A helical surface crowded with both acidic and basic side chains poses a problem of charge placement: a group that pairs with one residue may be repelled by its neighbor, and nonpolar footholds are scattered. Such is the site on prefoldin subunit 6 from an unclassified Amoebophrya, approached here with an antibody Fv. All structures and binding effects described are computed, not measured.

Target sequence: MVASSGNARGGGPVSQPSPEVTALATEFRELQKQLQTNYDSRMKLLTQQEENQTVAKEFAILEQDGVVYKLIGPVLVRQNLEDAKGNVDKRLNYIKEELDRADKVIVELEKDLEGKKVKLTDLMSAGGAAAPATQPAK

Starting design: VH: QVQLVQSGAEVKKPGSSVKVSCKASGYSLRFNRINWVRQAPGQGLEWMGRILPSVGTTDYNGKFKGRVTITADKSTSTAYMELSSLRSEDTAVYYCARESEPDEAFDYWGQGTLVTVSS VL: DIVMTQTPLSLPVTPGEPASISCRSSKSLNIDDEDPDLYWYLQKPGQSPQLLIYQVSNRASGVPDRFSGSGSGTDFTLKISRVEAEDVGVYYCAQSFLIPVTFGGGTKVEIK

Predicted structure:
């Protein structure tokens, strides 16, 4: 790619990218924002997964040690603990499914971003304009 | 501005199916889940299921599993909910709602679609 | 399924007075230090539901500060410090901690 200030599309005193390049760059930045949003969601899910896995391990230790509260009969205590353990297991399954979904969305976004990057590069080469600046989204 | 516009009211016979549409504007449909919630006359809210349009994955309330199909058409920015084998107790207003990221709140709701099931 | 129980079912109020709505879940809506997955919605007469509060205590955009949410575990509260005429409608709590998403039975707030 030529880094010169020449812009075949502009022709005037102010160099500007073509409307097609501008629209594509806007789409690219929107997808980057969505990718970041999904990455943040994924990190939240990983944190929740670790927290729930810790609780599940604590419940397994309680069952192994046979902890029973005398004020509440052993059958009642065991049933309540089993319900709590079941809920944590359901939550872990849900989080796992959500992580799988987040990963699929991220893969799709990365693929879409790469496609738009290739398209931008092709348009910039055909028009002789420089590649879009590596300016961060504001 | 985000807006969800649903298809119009329908009158259906028991045993038939209904398909309600939900057209999204003001945001990209792809990356927010669309949830479906119904409300029988004089009753509360009942979640039916949801779809993530980008990848097509769905979750259903087990009460309706087998009768509810949720789909999305990204090219028209429209989500759909189809309820089959209609019964009189399926008479309700059906809402679509957008799920915000990452807090999972239903931050925008459609206007509702009344489906009346009567013989 | 997590059952959400709201009280009261009906809440007639005089304008300018406070209102308080209770929501209890059959199971804890968080594990450890997570923010509980508890939400409040308002359905004004003839309208679709609208989001008021997300994750227990965060007001949605445009929601006046007279609305506040609190609670943890299984017990949650929505408070309106000074009820206004525009606040009439049915208030629903909801949880998204487990599938299916479930709502409370609703609390109808009316002006006397």

Numbering is sequential along each chain rather than by an antibody scheme. Binder residues are marked heavy-chain or light-chain, and the rest belong to the target.

## Step 1: Two heavy-chain charges

Heavy-chain Arg30Met/Asp59Trp replaces an arginine paired with target Glu108 and Asp112 and an aspartate paired with target Arg101. The variant comes out far behind the starting design in the prediction. It cannot be placed reliably on the target. Losing salt bridges at both positions may outweigh any relief from removing the aspartate's charge near Glu97 and Glu98.

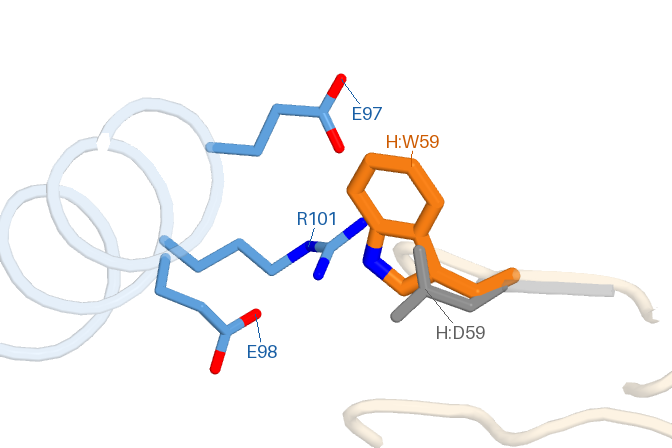
Heavy-chain Asp59Trp on the starting pose, with the old side chain gray, the new one orange, and target Glu97, Glu98 and Arg101 blue. The close-ups each come from a single predicted structure, whose polar contacts are dashed; some don't hold up in repeat predictions, and the text doesn't count them.

## Step 2: Smaller side chains

Heavy-chain Arg30Asn/Thr58Gly alters the same arginine and a threonine that grazes Arg101, while light-chain Ile31Thr replaces a residue resting against Asn52 and Val55. Predicted affinity is much lower. No dependable binding geometry emerges, though the arginine's missing charge is again a plausible contributor.

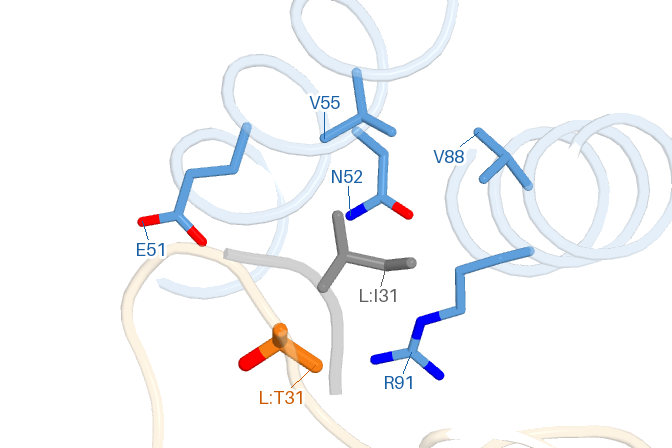
Light-chain Ile31Thr on the starting pose, near target Asn52, Val55 and Arg91.

## Step 3: An aromatic ring and a proline

In heavy-chain Phe31Trp/Pro102Ala, the original phenylalanine lies against Gln34, Val105 and Leu109, and the proline just reaches Ser41 and Lys44. The pair is disfavored by the calculation. The new contacts are uncertain: tryptophan may fit poorly, or the loop may miss proline's rigidity.

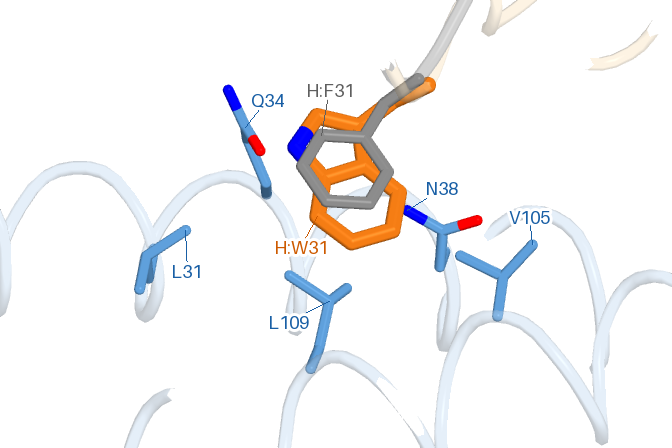
Heavy-chain Phe31Trp on the starting pose, beside target Gln34, Val105 and Leu109.

## Step 4: Heavy-chain positions 55 and 99

Heavy-chain Val55Ile/Glu99Gly changes a valine touching Lys104 and a glutamate with no lasting target contact. This design is predicted to bind more tightly and becomes the current lead. Isoleucine reaches Arg101 and Val105 as well as Lys104, suggesting that its extra carbon covers more of a patch formed by valine and the hydrocarbon stems of the basic residues. The glycine may also help indirectly, since heavy-chain Glu104 no longer sits near the like charge of target Glu98.

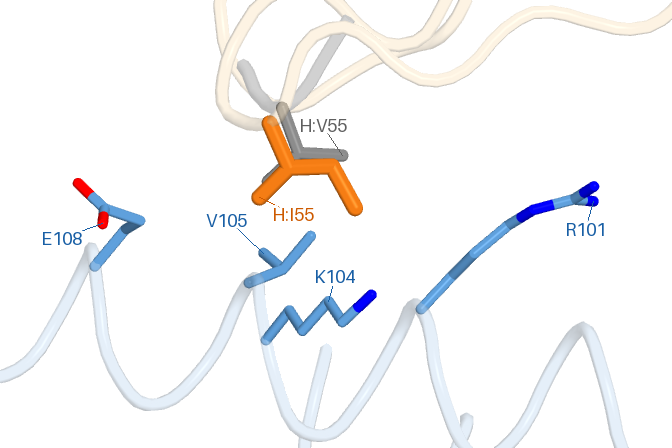
Heavy-chain Val55Ile with target Arg101, Lys104 and Val105.

## Step 5: A hydroxyl and an amide

Heavy-chain Phe31Tyr modifies the ring lying against target Leu31, Gln34, Val105 and Leu109, and light-chain Asp32Asn neutralizes an acid beside Glu51. The combination outperforms the current lead in silico and replaces it. Tyrosine keeps the ring's contacts and adds hydrogen bonds to Asp112 and the Glu108 backbone. Asparagine turns a likely repulsion from Glu51 into a hydrogen bond. Either change could account for the gain.

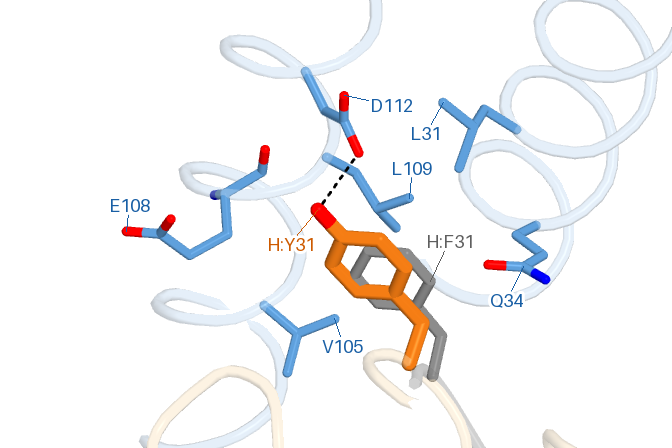
Heavy-chain Phe31Tyr with target Leu31, Glu108, Leu109 and Asp112.

## Step 6: An isomer and two acids

Heavy-chain Leu52Ile/Asp103Glu/Glu104Arg alters a leucine touching Val105 and two acids without steady partners. Predicted affinity is higher, and all three changes are carried forward. The arginine forms a salt bridge with Glu98, the isoleucine settles against Arg101, and the new glutamate stays unengaged. Placing a positive charge within reach of Glu98 is the likeliest benefit, although it is not tested alone.

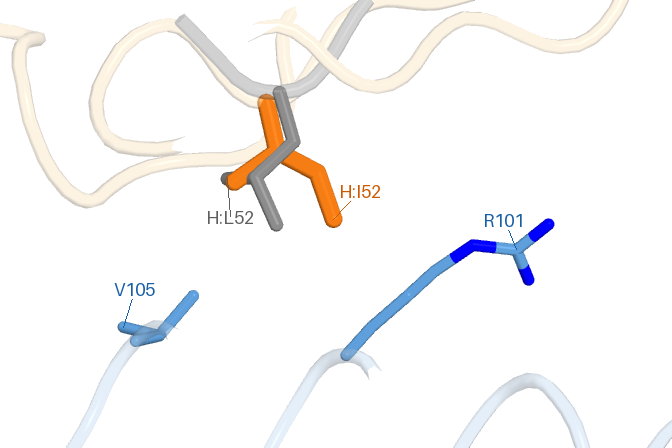
Heavy-chain Leu52Ile with target Arg101 and Val105.

## Step 7: Three polar positions

Heavy-chain Asp59Gln removes a charge paired with Arg101. It comes with light-chain Ser28Lys/Asn32Ser, where the serine makes a backbone hydrogen bond with Asn87 and the asparagine now only brushes Glu51 and Val55. The calculation strongly disfavors this set. The complex is too uncertain to assign contacts, but a neutral amide cannot reproduce the aspartate's salt bridge, which may explain part of the loss.

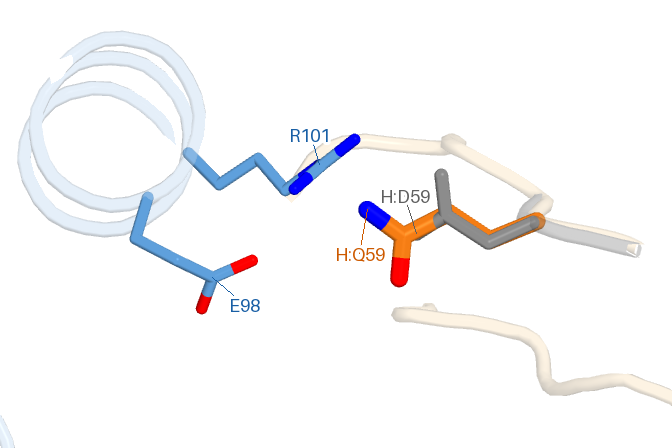
Heavy-chain Asp59Gln on the earlier pose, with target Glu98 and Arg101.

## Step 8: Partners of target Arg91 and Glu98

Heavy-chain Arg104Gln changes a partner of Glu98. Light-chain Asp37Asn/Phe97Ile changes two partners of Arg91, the first forming a salt bridge and the second providing packing and a backbone hydrogen bond. The variant is predicted to bind far more weakly. Neither amide holds a steady contact, and isoleucine only skims Arg91 and Tyr94. The cost probably reflects loosening the hold on two charged target residues at once.

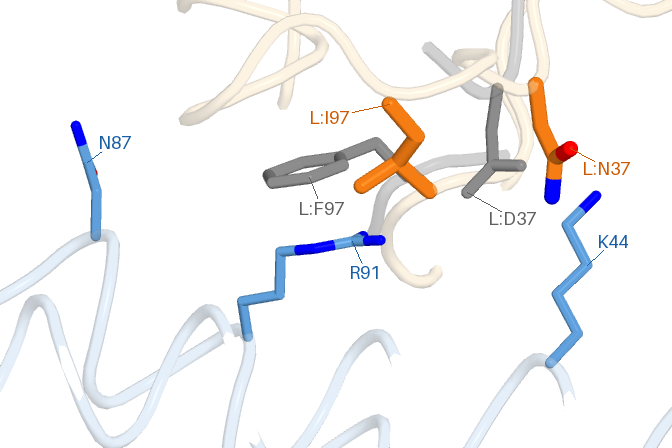
Light-chain Asp37Asn/Phe97Ile with target Lys44, Asn87 and Arg91.

## Step 9: Changes in three loops

Heavy-chain Tyr31Ile/Arg104Thr replaces the tyrosine bonded to Glu108 and Asp112 and the arginine paired with Glu98. Light-chain Ser96Gln enlarges a residue at the fringe of Arg91 and Tyr94. In silico, the design underperforms by a wide margin. Its placement is unresolved, but isoleucine lacks the ring and hydroxyl and threonine lacks the charge, so both may contribute.

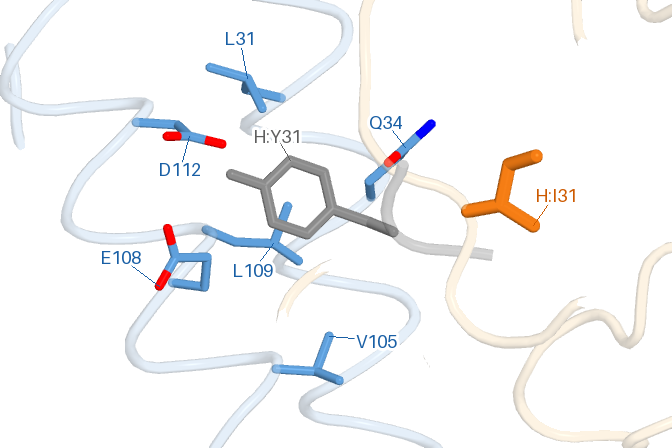
Heavy-chain Tyr31Ile with target Leu31, Glu108, Leu109 and Asp112.

## Step 10: An amide and two valines

Heavy-chain Arg104Asn again alters the Glu98 partner. Light-chain Ser28Val/Ile31Val changes the serine bonded to Asn87 and the isoleucine against Asn52, Val55 and Val88. The result comes out behind in the prediction. The first two positions disengage, and light-chain Val31 retains Asn52 and Val55 but not Val88. A new salt bridge between heavy-chain Glu103 and target Lys44 may partly offset these losses.

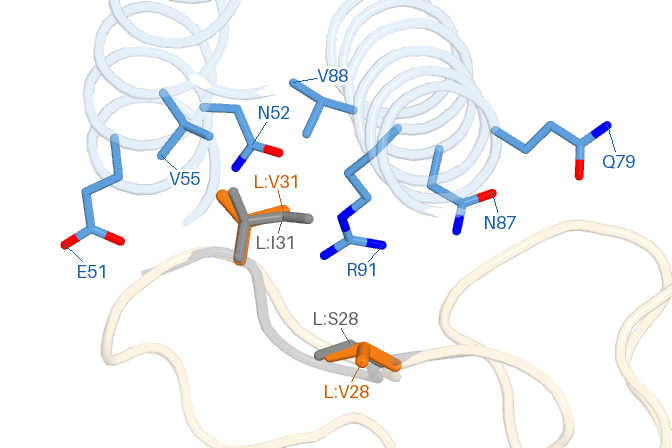
Light-chain Ser28Val/Ile31Val with target Asn52, Val55, Asn87 and Val88.

## Step 11: Side-chain length

Heavy-chain Tyr31Thr/Asp59Glu shortens the residue bonded to Glu108 and Asp112 and lengthens the acid paired with Arg101. Light-chain Gln55Ser trims a marginal neighbor of Lys44. Predicted affinity is far lower, and no trustworthy arrangement of the complex results. Removing tyrosine is a plausible cause, so whether glutamate could stand in for the aspartate remains open.

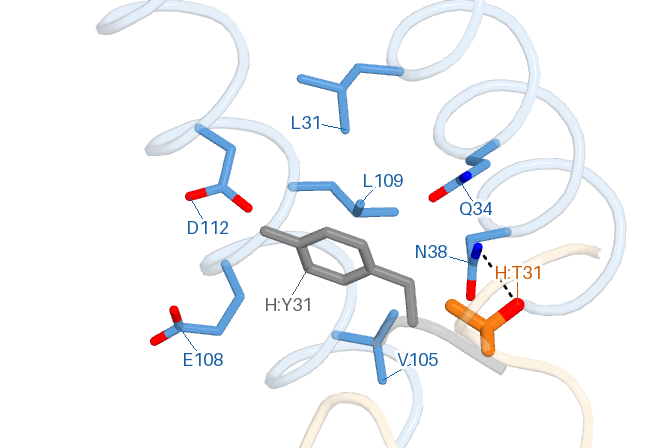
Heavy-chain Tyr31Thr with target Leu31, Glu108, Leu109 and Asp112.

## Step 12: The first loop of each chain

Heavy-chain Tyr27Lys/Arg30His replaces a tyrosine hydrogen-bonded to Glu30 and an arginine that now only grazes Asp112. Light-chain Ile31Phe enlarges the residue against Asn52, Val55 and Val88. The set is heavily disfavored by the calculation. Lysine scarcely reaches Glu30, histidine has no steady partner, and phenylalanine lies against Asn52 and Arg91. The ring may disturb Arg91, which loses its bonds to light-chain Asp37 and Phe97. The bridge from heavy-chain Arg104 to target Glu98 also disappears.

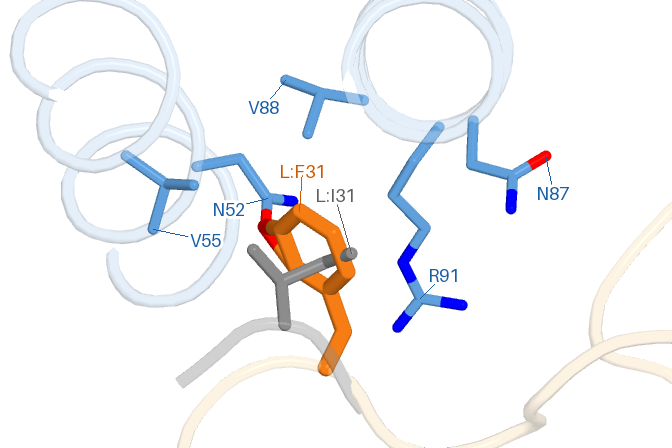
Light-chain Ile31Phe with target Asn52, Val55, Val88 and Arg91.

## Step 13: One proline in, one out

Heavy-chain Ser100Pro and light-chain Pro36Thr change residues with no persistent target contact. The variant is predicted to bind much more weakly. Neither new residue engages the target, so direct contacts explain little. Heavy-chain Glu101 loses its hydrogen bond to target Ser41, suggesting that the adjacent proline distorts the loop.

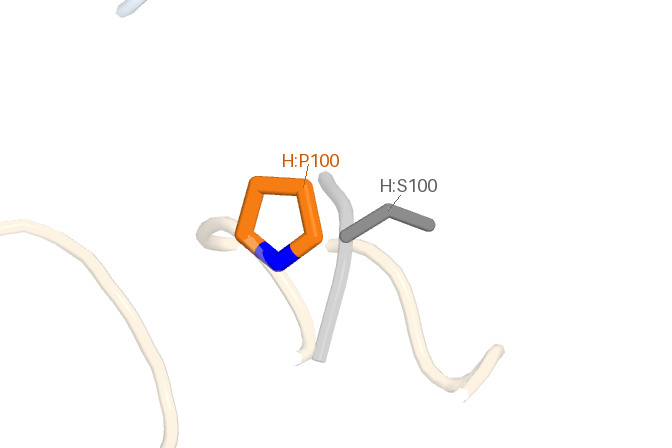
Heavy-chain Ser100Pro, with no target residue near enough to draw.

## Step 14: Heavy-chain positions 56 and 100

Heavy-chain Gly56Asp/Ser100Pro also alters two residues without steady target partners. It comes out far behind in the prediction. Both positions remain unengaged, while heavy-chain Glu101 and Arg104 lose their bonds to target Ser41 and Glu98. The recurrence points toward proline's restricted backbone, though replacing a flexible glycine could add its own cost.

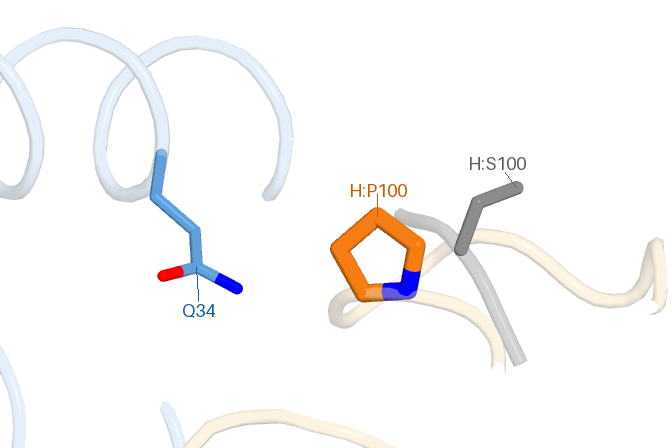
Heavy-chain Ser100Pro with target Gln34.

## Step 15: Exchanging polarity

Heavy-chain Ser54Ala/Thr57Ile changes a serine at the edge of Val105 and Glu108 and a threonine against Arg101. Light-chain Ile31Asp puts an acid where isoleucine meets Asn52, Val55 and Val88. The design is favored by the calculation and becomes the current lead.

The aspartate touches Gln48, hydrogen-bonds to Asn52 and takes over the Arg91 salt bridge from light-chain Asp37. Its polar neighbors may suit a carboxylate better than a hydrocarbon. The heavy-chain changes could share the credit: alanine only brushes Glu108 and isoleucine stays against Arg101, but heavy-chain Arg30 and Arg50 regain bonds to target Glu108 and Tyr94.

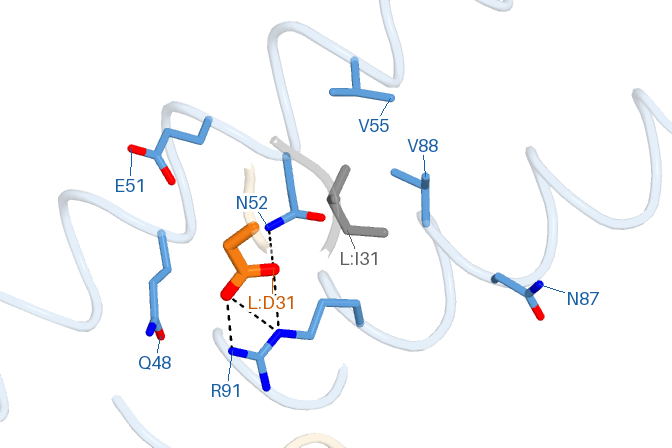
Light-chain Ile31Asp with target Gln48, Asn52 and Arg91.

## Step 16: Two alanines and an isoleucine

Heavy-chain Ala54Ser/Ala105Gly changes one alanine lightly touching Glu108 and another with no steady contact. Light-chain Ile99Thr replaces a residue lying against Tyr94. The variant underperforms sharply in silico and yields no reliable binding geometry. Because earlier leads carry the serine, poorer packing against Tyr94 or a loop loosened by glycine seems the likelier cause.

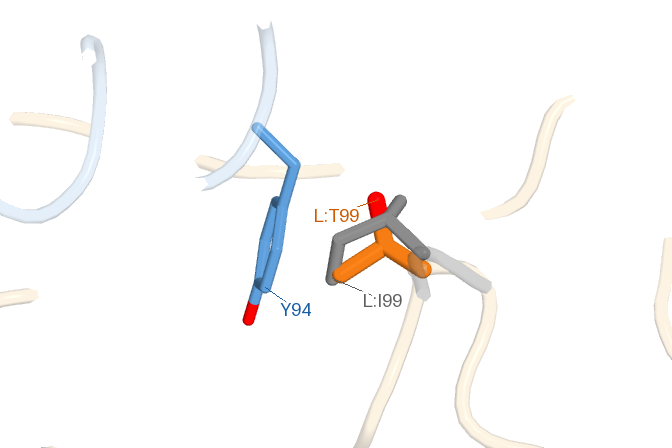
Light-chain Ile99Thr on the earlier pose, with target Tyr94.

## Step 17: Light-chain positions 36 and 101

Light-chain Pro36Thr/Val101Pro changes two residues that make no sustained target contact. Predicted affinity is essentially unchanged, and the current lead is retained. Neither replacement engages the target. Elsewhere, light-chain Asp35 gains a salt bridge to target Lys44 while heavy-chain Arg30 and Arg50 lose their regained bonds, shifts that may cancel. The tolerance of light-chain Pro36Thr here further implicates heavy-chain Ser100Pro in step 13.

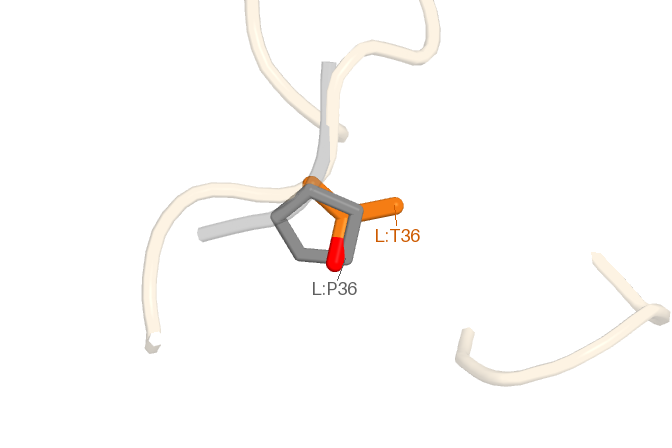
Light-chain Pro36Thr, with no target residue near enough to draw.

## The resulting design

The best design is that of step 15, which comes out far ahead of the start in the prediction and has a confidently modelled interface. It carries heavy-chain Phe31Tyr/Leu52Ile/Ser54Ala/Val55Ile/Thr57Ile/Glu99Gly/Asp103Glu/Glu104Arg and light-chain Ile31Asp/Asp32Asn.

Final sequence: VH: QVQLVQSGAEVKKPGSSVKVSCKASGYSLRYNRINWVRQAPGQGLEWMGRIIPAIGITDYNGKFKGRVTITADKSTSTAYMELSSLRSEDTAVYYCARGSEPERAFDYWGQGTLVTVSS VL: DIVMTQTPLSLPVTPGEPASISCRSSKSLNDNDEDPDLYWYLQKPGQSPQLLIYQVSNRASGVPDRFSGSGSGTDFTLKISRVEAEDVGVYYCAQSFLIPVTFGGGTKVEIK

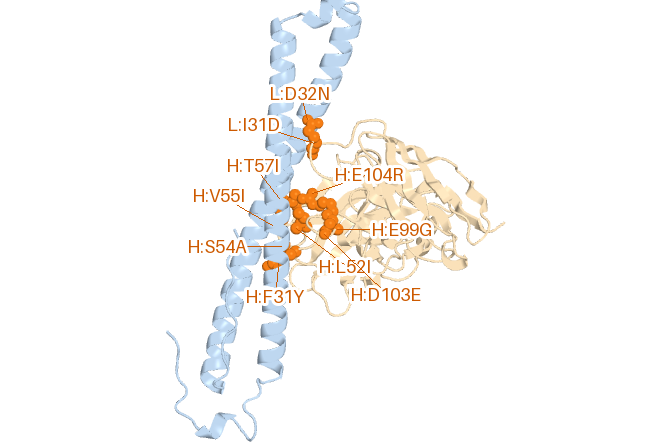
The whole complex, with the target pale blue, the binder pale orange, and side chains that differ from the start as orange spheres.

## What the predictions favor

Every step combines changes, so preferences at single positions are inferences. At the center of the site, the predictions favor matched charges with nonpolar cover. Heavy-chain Arg33, Arg50 and Arg104 converge on target Glu98, and heavy-chain Asp59 pairs with target Arg101 despite the acids nearby. Isoleucines at heavy-chain positions 52, 55 and 57 together cover target Arg101, Lys104 and Val105.

At one end, the preferred residue at heavy-chain position 31 is tyrosine, which combines packing against target Leu31 and Leu109 with hydrogen bonds to Asp112 and the Glu108 backbone. Heavy-chain Tyr27 and Arg30 add bonds to target Glu30 and Glu108. At the other end, a small acid at light-chain position 31 suits target Asn52 and Arg91, while light-chain Asp37 pairs with target Lys44. Hydrophobic light-chain Phe97, Leu98 and Ile99 cover target Lys90, Arg91 and Tyr94.

The predictions disfavor designs that replace heavy-chain Arg30, Asp59 or Arg104, put tryptophan or a nonaromatic residue at heavy-chain position 31, or strip target Arg91 of its partners. They also argue against proline at heavy-chain position 100, where loop shape appears to matter even without direct contact.